Mutating a minibinder against a DUF433 protein

The target is a DUF433 domain-containing protein from Alphaproteobacteria, and the sequence used here may be one domain of it.

Target sequence: MATVTTRPTASVVSDPEILGGMPVVSGTRVPAETILAYIRKGADVEEIVGDYPYLPLGAREAVEFWARETGRL

Starting binder, 78 residues: LIRVRRRGSFLRITIKGRTFDQFPFPNGIILTIPKKFAAFIVYEDGEIIELRGLSEKEAEKVIKDALRIYEEYFLENQ

Computed backbone of the complex, before any changes:
């Protein structure tokens, strides 16, 4: 059975009211592709959080998952 | 000095130590400021929407810088 969850964890969301539907890290206006650029260059979590300390926990993993699901990785 | 680096789908642009990212958008562009909670959309006609984290004056400066980069890097290169 597929489980639908709305619990407050990091995810990549597209909302037409947020940057015209550009995928962003949930709860922020940080484009998922900005974080993906960090992932592609091999940046660790400390570098990402150091540059974006307000990102929700698990944001890197969420962006990586989204990128694989959408063919960007 | 001016530095432009392509990062996949967006350009990272640095002018005099200020950095912004430029993303494609239908009939306009999205401009974001790395390491800040600041972003907005600007359309081809100059309309700015969804402005957060910057004043309109600050956004207009980023737009001016983005136009300068387009003129210097895209028009002069081809």
């Amino acid at each position: 059975m597929a489980t639908v969850t709305t619990r407050p964890t990091a995810s990549v969301v597209s909302d037409p009211e947020i940057l015209g539907g550009m995928p962003v890290v949930s709860g922020t206006r940080v484009p998922a592709e900005t974080i993906l650029a960090y992932i592609r260059k091999g940046a660790d979590v400390e570098e990402i959080v150091g540059d974006y300390p307000y990102l929700p926990l698990g944001a890197r993993e969420a962006v990586e998952f989204w990128a694989r699901e959408t063919g960007r990785l | 000095l001016i530095r432009v680096r392509r990062r996949g789908s967006f350009l990272r642009i640095t002018i005099k130590g200020r950095t912004f990212d430029q993303f494609p958008f239908p009939n306009g562009i999205i401009l974001t400021i790395p390491k800040k909670f600041a972003a907005f959309i600007v359309y081809e006609d100059g309309e700015i929407i969804e402005l957060r984290g910057l004043s309109e004056k600050e956004a207009e400066k980023v737009i001016k810088d983005a136009l300068r980069i387009y003129e210097e890097y895209f028009l002069e290169n081809q």

The site on the target combines loop residues, including Leu19, Met22, Arg29, Pro31, Tyr52 and Tyr54, with helical residues Glu33, Thr34, Ala37 and Asp51. Every structure and binding effect described here is computed, not measured. All mutations are in the binder, and each design is built from and compared with the current lead, the best design so far.

1. Problem: What happens on changing isoleucine 13 to valine and arginine 52 to histidine? Both lie in strands, where Ile13 makes no lasting target contact and Arg52 rests against target Arg29. Solution: The pair is expected to enhance affinity and becomes the current lead. His52 still touches Arg29. A mostly neutral histidine may relieve repulsion between two positive charges, though neither mutation is tested alone.

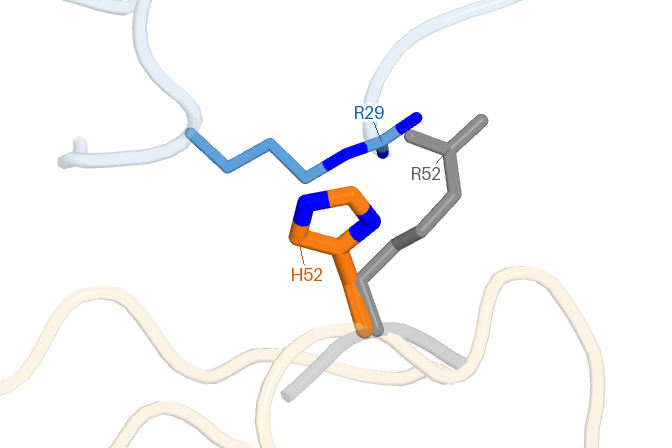
Arginine 52 to histidine beside target Arg29, with the old side chain gray, the new one orange and target residues blue. Only one of the repeated predictions is pictured each time, with dashes for its possible hydrogen bonds; the text counts only contacts that most of the models share.

2. Problem: Loop residue Pro34 only grazes target Tyr52. What does proline 34 to aspartate do? Solution: It is predicted to be severely damaging, and the current lead stands. No reliable binding arrangement emerges. Proline's rigid ring may shape the loop, or the new charge may sit poorly near target Asp51.

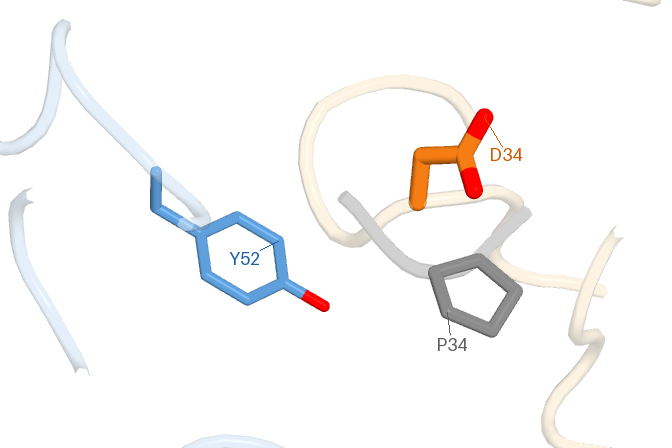
Proline 34 to aspartate, with target Tyr52.

3. Problem: How does the binder respond to lysine 36 to tyrosine plus isoleucine 41 to leucine? Loop residue Lys36 brushes target Tyr52, while Ile41, on the fifth strand, meets target Leu19. Solution: Affinity is expected to fall sharply, so both are dropped. The binder cannot be placed with confidence, leaving no contacts to show which mutation is responsible.

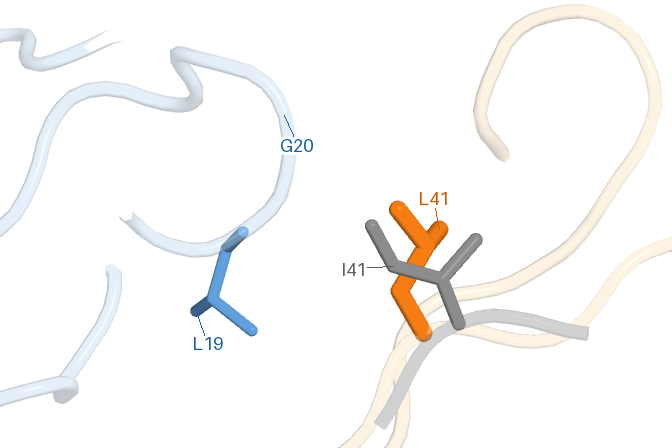
Isoleucine 41 to leucine, with target Leu19 and Gly20.

4. Problem: Ser9 sits in a loop, in marginal contact with target Glu33. What follows from serine 9 to arginine? Solution: The mutation is expected to reduce affinity greatly and is discarded. Although arginine could pair with glutamate, no convincing complex results, perhaps because the long side chain does not fit here.

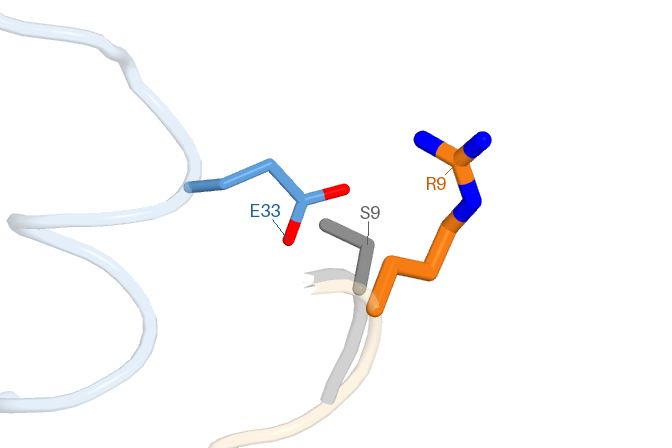
Serine 9 to arginine, with target Glu33.

5. Problem: What comes of phenylalanine 37 to tyrosine with histidine 52 to arginine? Loop residue Phe37 lies against target Thr28, Val30, Tyr52 and Tyr54, and His52 against target Arg29. Solution: The pair is predicted to be tolerated, without displacing the current lead. Tyr37 touches target Thr28, Arg29 and Tyr54, and Arg52 again puts a positive charge beside Arg29. New hydrogen bonds to Arg29 from the backbones of binder Ala39 and Glu50 may offset that repulsion.

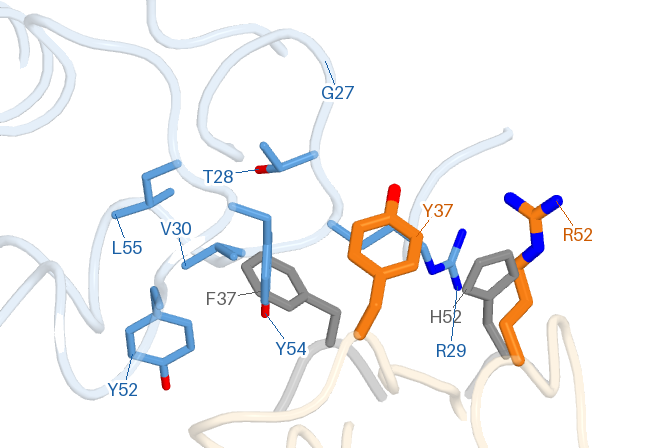
Phenylalanine 37 to tyrosine and histidine 52 to arginine, with target Thr28, Arg29, Val30, Tyr52 and Tyr54.

6. Problem: With Phe37 still against those four target residues, what does phenylalanine 37 to aspartate do? Solution: This is predicted to be advantageous and gives the new current lead. Asp37 keeps contact with target Thr28 and Tyr54 and hydrogen-bonds to the backbone of target Arg29. Binder Lys35 gains a salt bridge to target Asp51, and the binder's Lys36 backbone bonds to Tyr54, although binder Glu50 loses its salt bridge to Arg29. The new polar links apparently outweigh the lost aromatic packing.

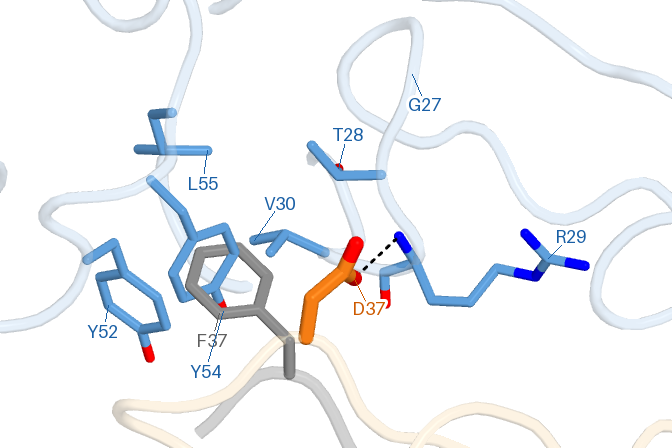
Phenylalanine 37 to aspartate, with target Thr28, Arg29, Val30, Tyr52 and Tyr54.

7. Problem: On the third strand, Phe23 covers target Met22 and Pro31, while Pro24 has no regular target partner. What about phenylalanine 23 to leucine with proline 24 to asparagine? Solution: A large loss of affinity is predicted, and neither is kept. The modelled placement becomes uncertain. Removing the ring may weaken a hydrophobic contact, but the two effects cannot be separated.

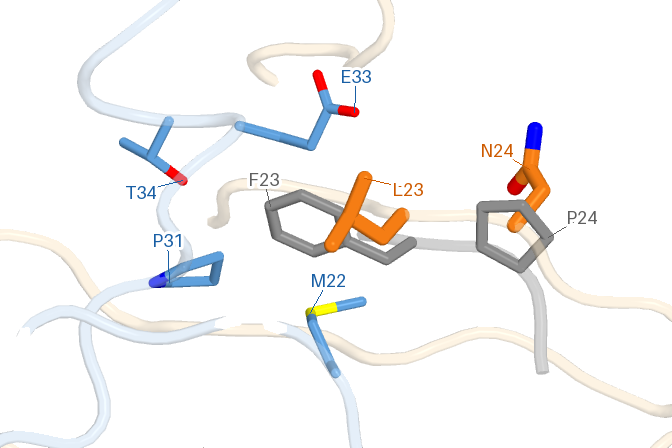
Phenylalanine 23 to leucine and proline 24 to asparagine, with target Met22 and Pro31.

8. Problem: How do phenylalanine 23 to leucine, isoleucine 41 to leucine and glutamate 60 to arginine fare together? Phe23 contacts target Met22 and Pro31, Ile41 contacts target Leu19, and helical Glu60 has no stable target contact. Solution: Expected affinity is about unchanged, so the current lead stays. Leu23 keeps Pro31 but trades Met22 for target Glu33, and Leu41 keeps Leu19. Gains elsewhere, including a salt bridge from binder Arg12 to target Asp51, may balance losses such as binder Asp37's bond to target Arg29.

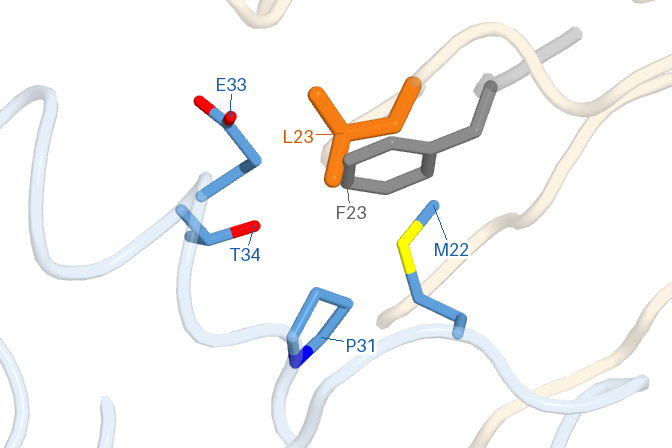
Phenylalanine 23 to leucine, with target Met22, Pro31 and Glu33.

9. Problem: What is the effect of glutamine 22 to leucine and phenylalanine 23 to valine? Of these strand neighbours, only Phe23 consistently touches the target, at Met22 and Pro31. Solution: The combination is predicted to be highly damaging and is set aside. It yields no dependable complex. Valine may be too short to span the patch, though Leu22 could also contribute.

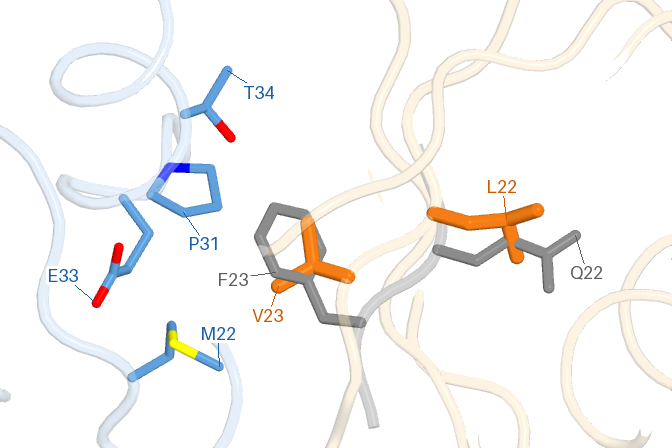
Glutamine 22 to leucine and phenylalanine 23 to valine, with target Met22 and Pro31.

10. Problem: Asp37 touches target Thr28 and Tyr54 and bonds to the target's Arg29 backbone, while strand residue Ala39 meets target Leu19 and Arg29. What do aspartate 37 to proline and alanine 39 to glutamine bring? Solution: They are expected to reduce affinity steeply and are not retained. How the binder would sit is unclear. Proline cannot supply aspartate's hydrogen bond, and glutamine may crowd a space suited to alanine.

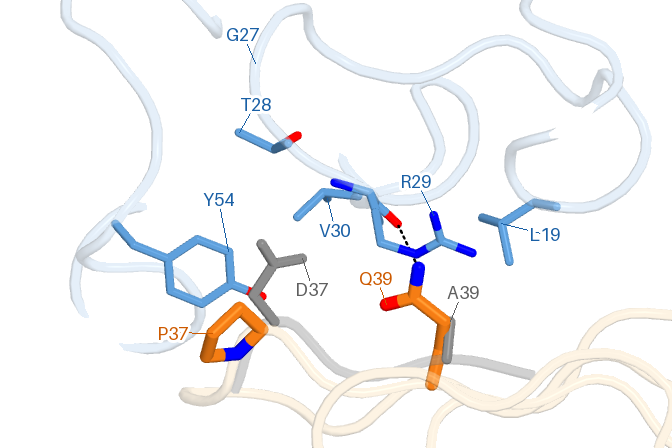
Aspartate 37 to proline and alanine 39 to glutamine, with target Leu19, Thr28, Arg29 and Tyr54.

11. Problem: What results from two strand mutations, arginine 12 to methionine and glutamate 50 to asparagine? Arg12 hydrogen-bonds to target Tyr38 and Tyr52. Glu50 touches target Ile18 and bonds to the target backbone at Leu19 and Gly20. Solution: Heavy damage is predicted, leaving the current lead in place. No trustworthy binding mode appears. Methionine cannot replace arginine's hydrogen bonds, and the shorter asparagine may miss the target loop, so either could be responsible.

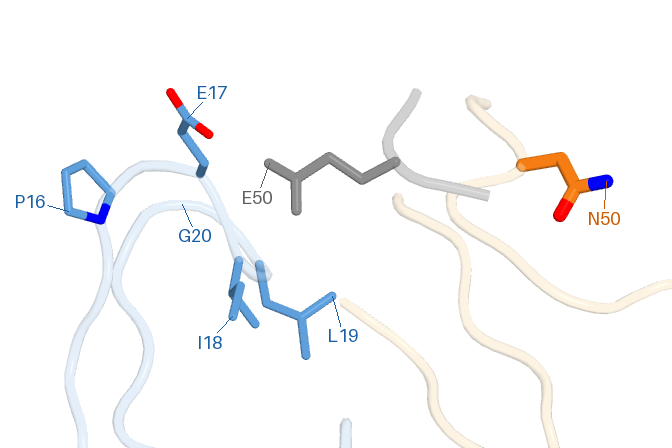
Glutamate 50 to asparagine, with target Ile18, Leu19 and Gly20.

12. Problem: What if phenylalanine 23 to leucine accompanies lysine 57 to arginine and glutamate 60 to arginine? Phe23 rests on target Met22 and Pro31, and neither helix residue holds a target contact. Solution: The trio is expected to reduce affinity substantially and is rejected. Leu23 again exchanges Met22 for target Glu33, the arginines find no steady target partner, and binder Ala39 loses target Leu19. Thinner hydrophobic packing may matter, but design 8 shows that Leu23 can be tolerated in other company.

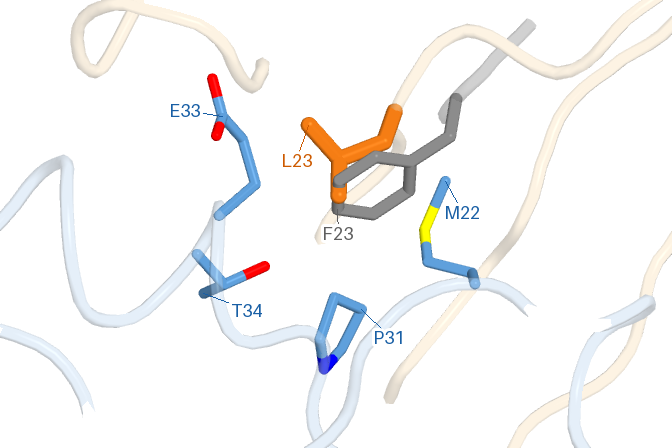
Phenylalanine 23 to leucine, with target Met22, Pro31 and Glu33.

13. Problem: Ile41 lies against target Leu19. What does isoleucine 41 to leucine do alone? Solution: It is predicted to be tolerated, with no clear gain, and is not adopted. Leu41 preserves the hydrophobic contact. Binder Glu50 regains its salt bridge to target Arg29, binder Lys35 switches a backbone bond from target Asp51 to Tyr52, and binder Arg12 loses both bonds to target tyrosines. These shifts seem to cancel.

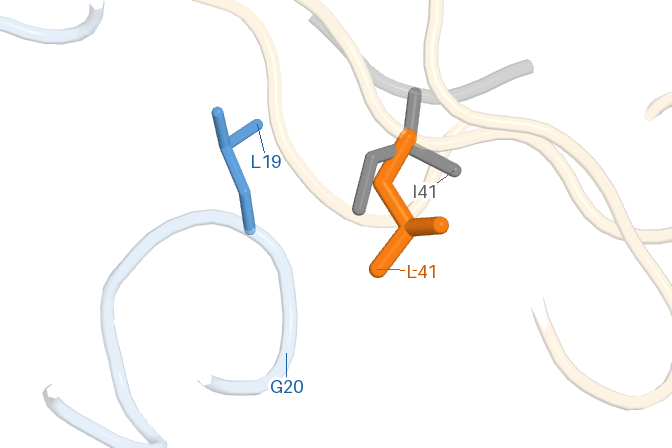
Isoleucine 41 to leucine, with target Leu19 and Gly20.

14. Problem: Ile30, on the fourth strand, nestles against target Leu19 and Met22. How does isoleucine 30 to tryptophan fare? Solution: Predicted affinity drops far below that of the current lead, which remains. The binder finds no well-defined position, suggesting that tryptophan is too bulky for this spot despite being hydrophobic.

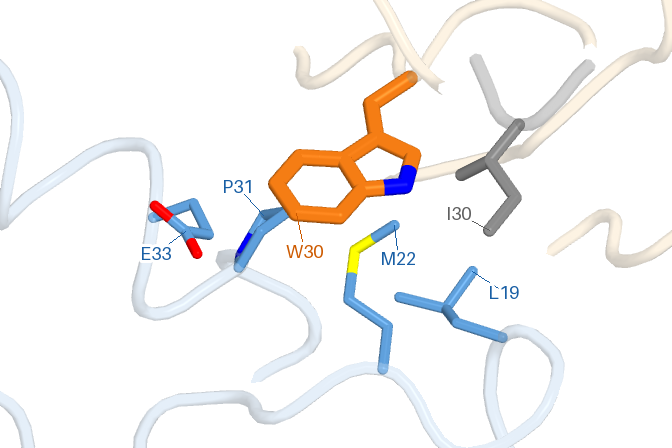
Isoleucine 30 to tryptophan, with target Leu19 and Met22.

15. Problem: What happens when isoleucine 41 to leucine joins leucine 54 to isoleucine and tyrosine 70 to lysine? Ile41 touches target Leu19, whereas loop residue Leu54 and helix residue Tyr70 lack persistent target contacts. Solution: Together they are expected to enhance affinity, and all three enter the current lead. Leu41 keeps Leu19, and the other two still lack target partners. The contact changes match those of design 13, so they do not explain the gain.

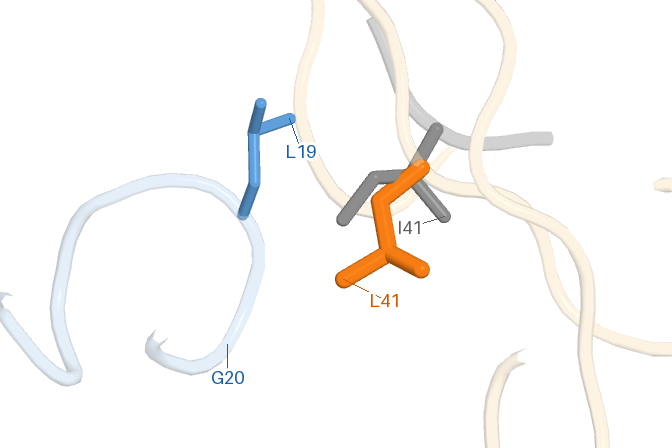
Isoleucine 41 to leucine, with target Leu19 and Gly20.

16. Problem: Pro24 has no lasting target contact, and Phe40, on the fifth strand, just skims target Leu19. What follows from proline 24 to asparagine with phenylalanine 40 to leucine? Solution: The pair is predicted to be advantageous and is carried forward. Neither new residue engages the target steadily, but binder Phe25 moves from target Gly20 to Met22, and binder Glu50 gains packing against target Ile18 and Leu19. The benefit may therefore be indirect, through how the strands settle.

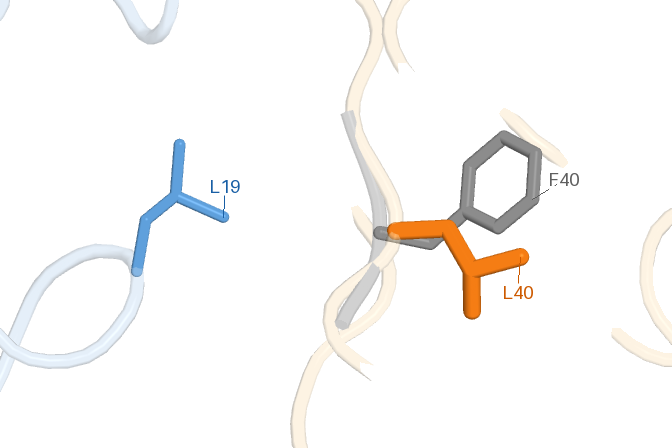
Phenylalanine 40 to leucine, with target Leu19.

17. Problem: What do serine 9 to asparagine and threonine 32 to methionine do? Ser9 now hydrogen-bonds to target Glu33, and Thr32, on the fourth strand, abuts target Pro31. Solution: They are predicted to be very damaging, and the current lead holds. No credible complex is obtained. Both replacements are larger, so crowding at either position is plausible.

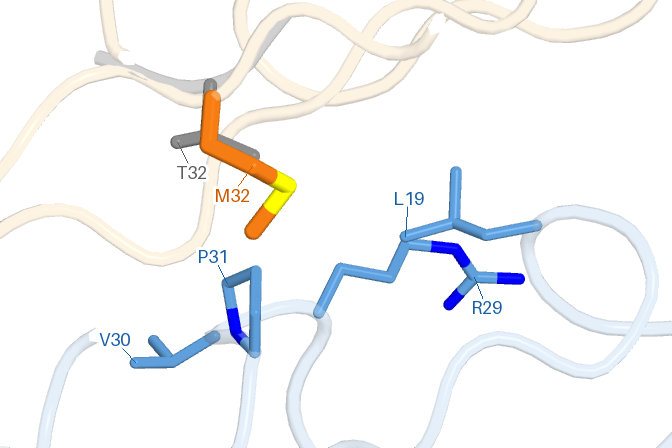
Threonine 32 to methionine, with target Leu19, Arg29, Val30 and Pro31.

18. Problem: Phe10, on the second strand, leans on target Glu33, Thr34 and Ala37, and the Lys36 backbone bonds to target Tyr54. What comes of phenylalanine 10 to tyrosine with lysine 36 to tryptophan? Solution: A major reduction in affinity is expected, so neither is kept. Tyr10 retains Thr34 and Ala37 but loses Glu33, Trp36 keeps the backbone bond, and binder Phe25 slips from target Met22 back to Gly20. These modest shifts do not fully explain so large an effect.

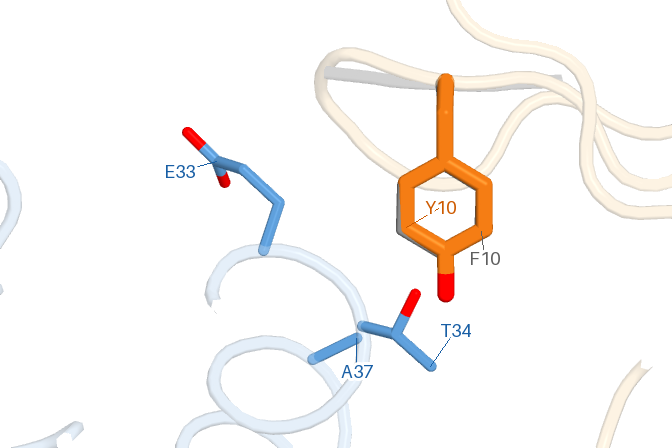
Phenylalanine 10 to tyrosine, with target Glu33, Thr34 and Ala37.

The best design overall is design 16, predicted to be far better than the start and modelled with a confident interface. It carries Val13, Asn24, Asp37, Leu40, Leu41, His52, Ile54 and Lys70.

Final sequence: LIRVRRRGSFLRVTIKGRTFDQFNFPNGIILTIPKKDAALLVYEDGEIIELHGISEKEAEKVIKDALRIKEEYFLENQ

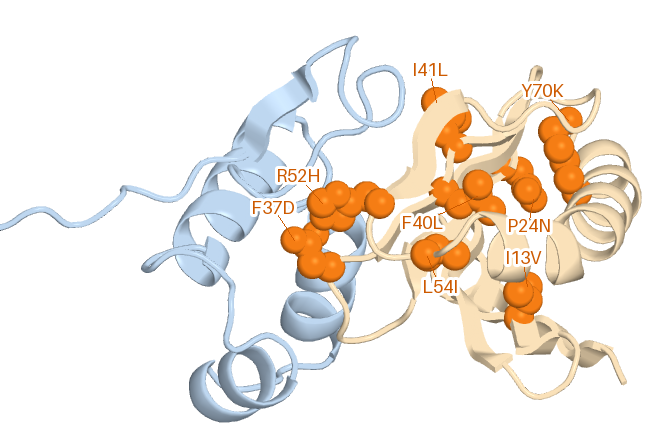
The whole final complex, with the target pale blue, the binder pale orange and side chains that differ from the start as orange spheres.

What does this target want from a binder? The predictions favor a closely fitted hydrophobic face over target Leu19, Met22 and Pro31. The binder supplies it with aromatic Phe23 and Phe25, medium-sized aliphatic side chains at 30 and 41, and compact Thr32 and Ala39. Against the target helix bearing Glu33, they favor keeping the binder's small, polar Ser9 and aromatic Phe10.

Around that face, the predictions favor polar partners: binder Asp37 and Glu50 for the target's loop backbone, Lys35 for target Asp51, and the backbone of binder residues 35 to 37 for target Tyr54. Beside target Arg29, histidine at binder position 52 may be preferable to arginine.

The clearest binder mutations to avoid, each predicted to be very damaging alone, are arginine at 9, tryptophan at 30 and aspartate at 34. Shrinking Phe23 or Glu50 and enlarging Phe10, Thr32 or Ala39 also look risky, although that evidence comes only from combined mutations.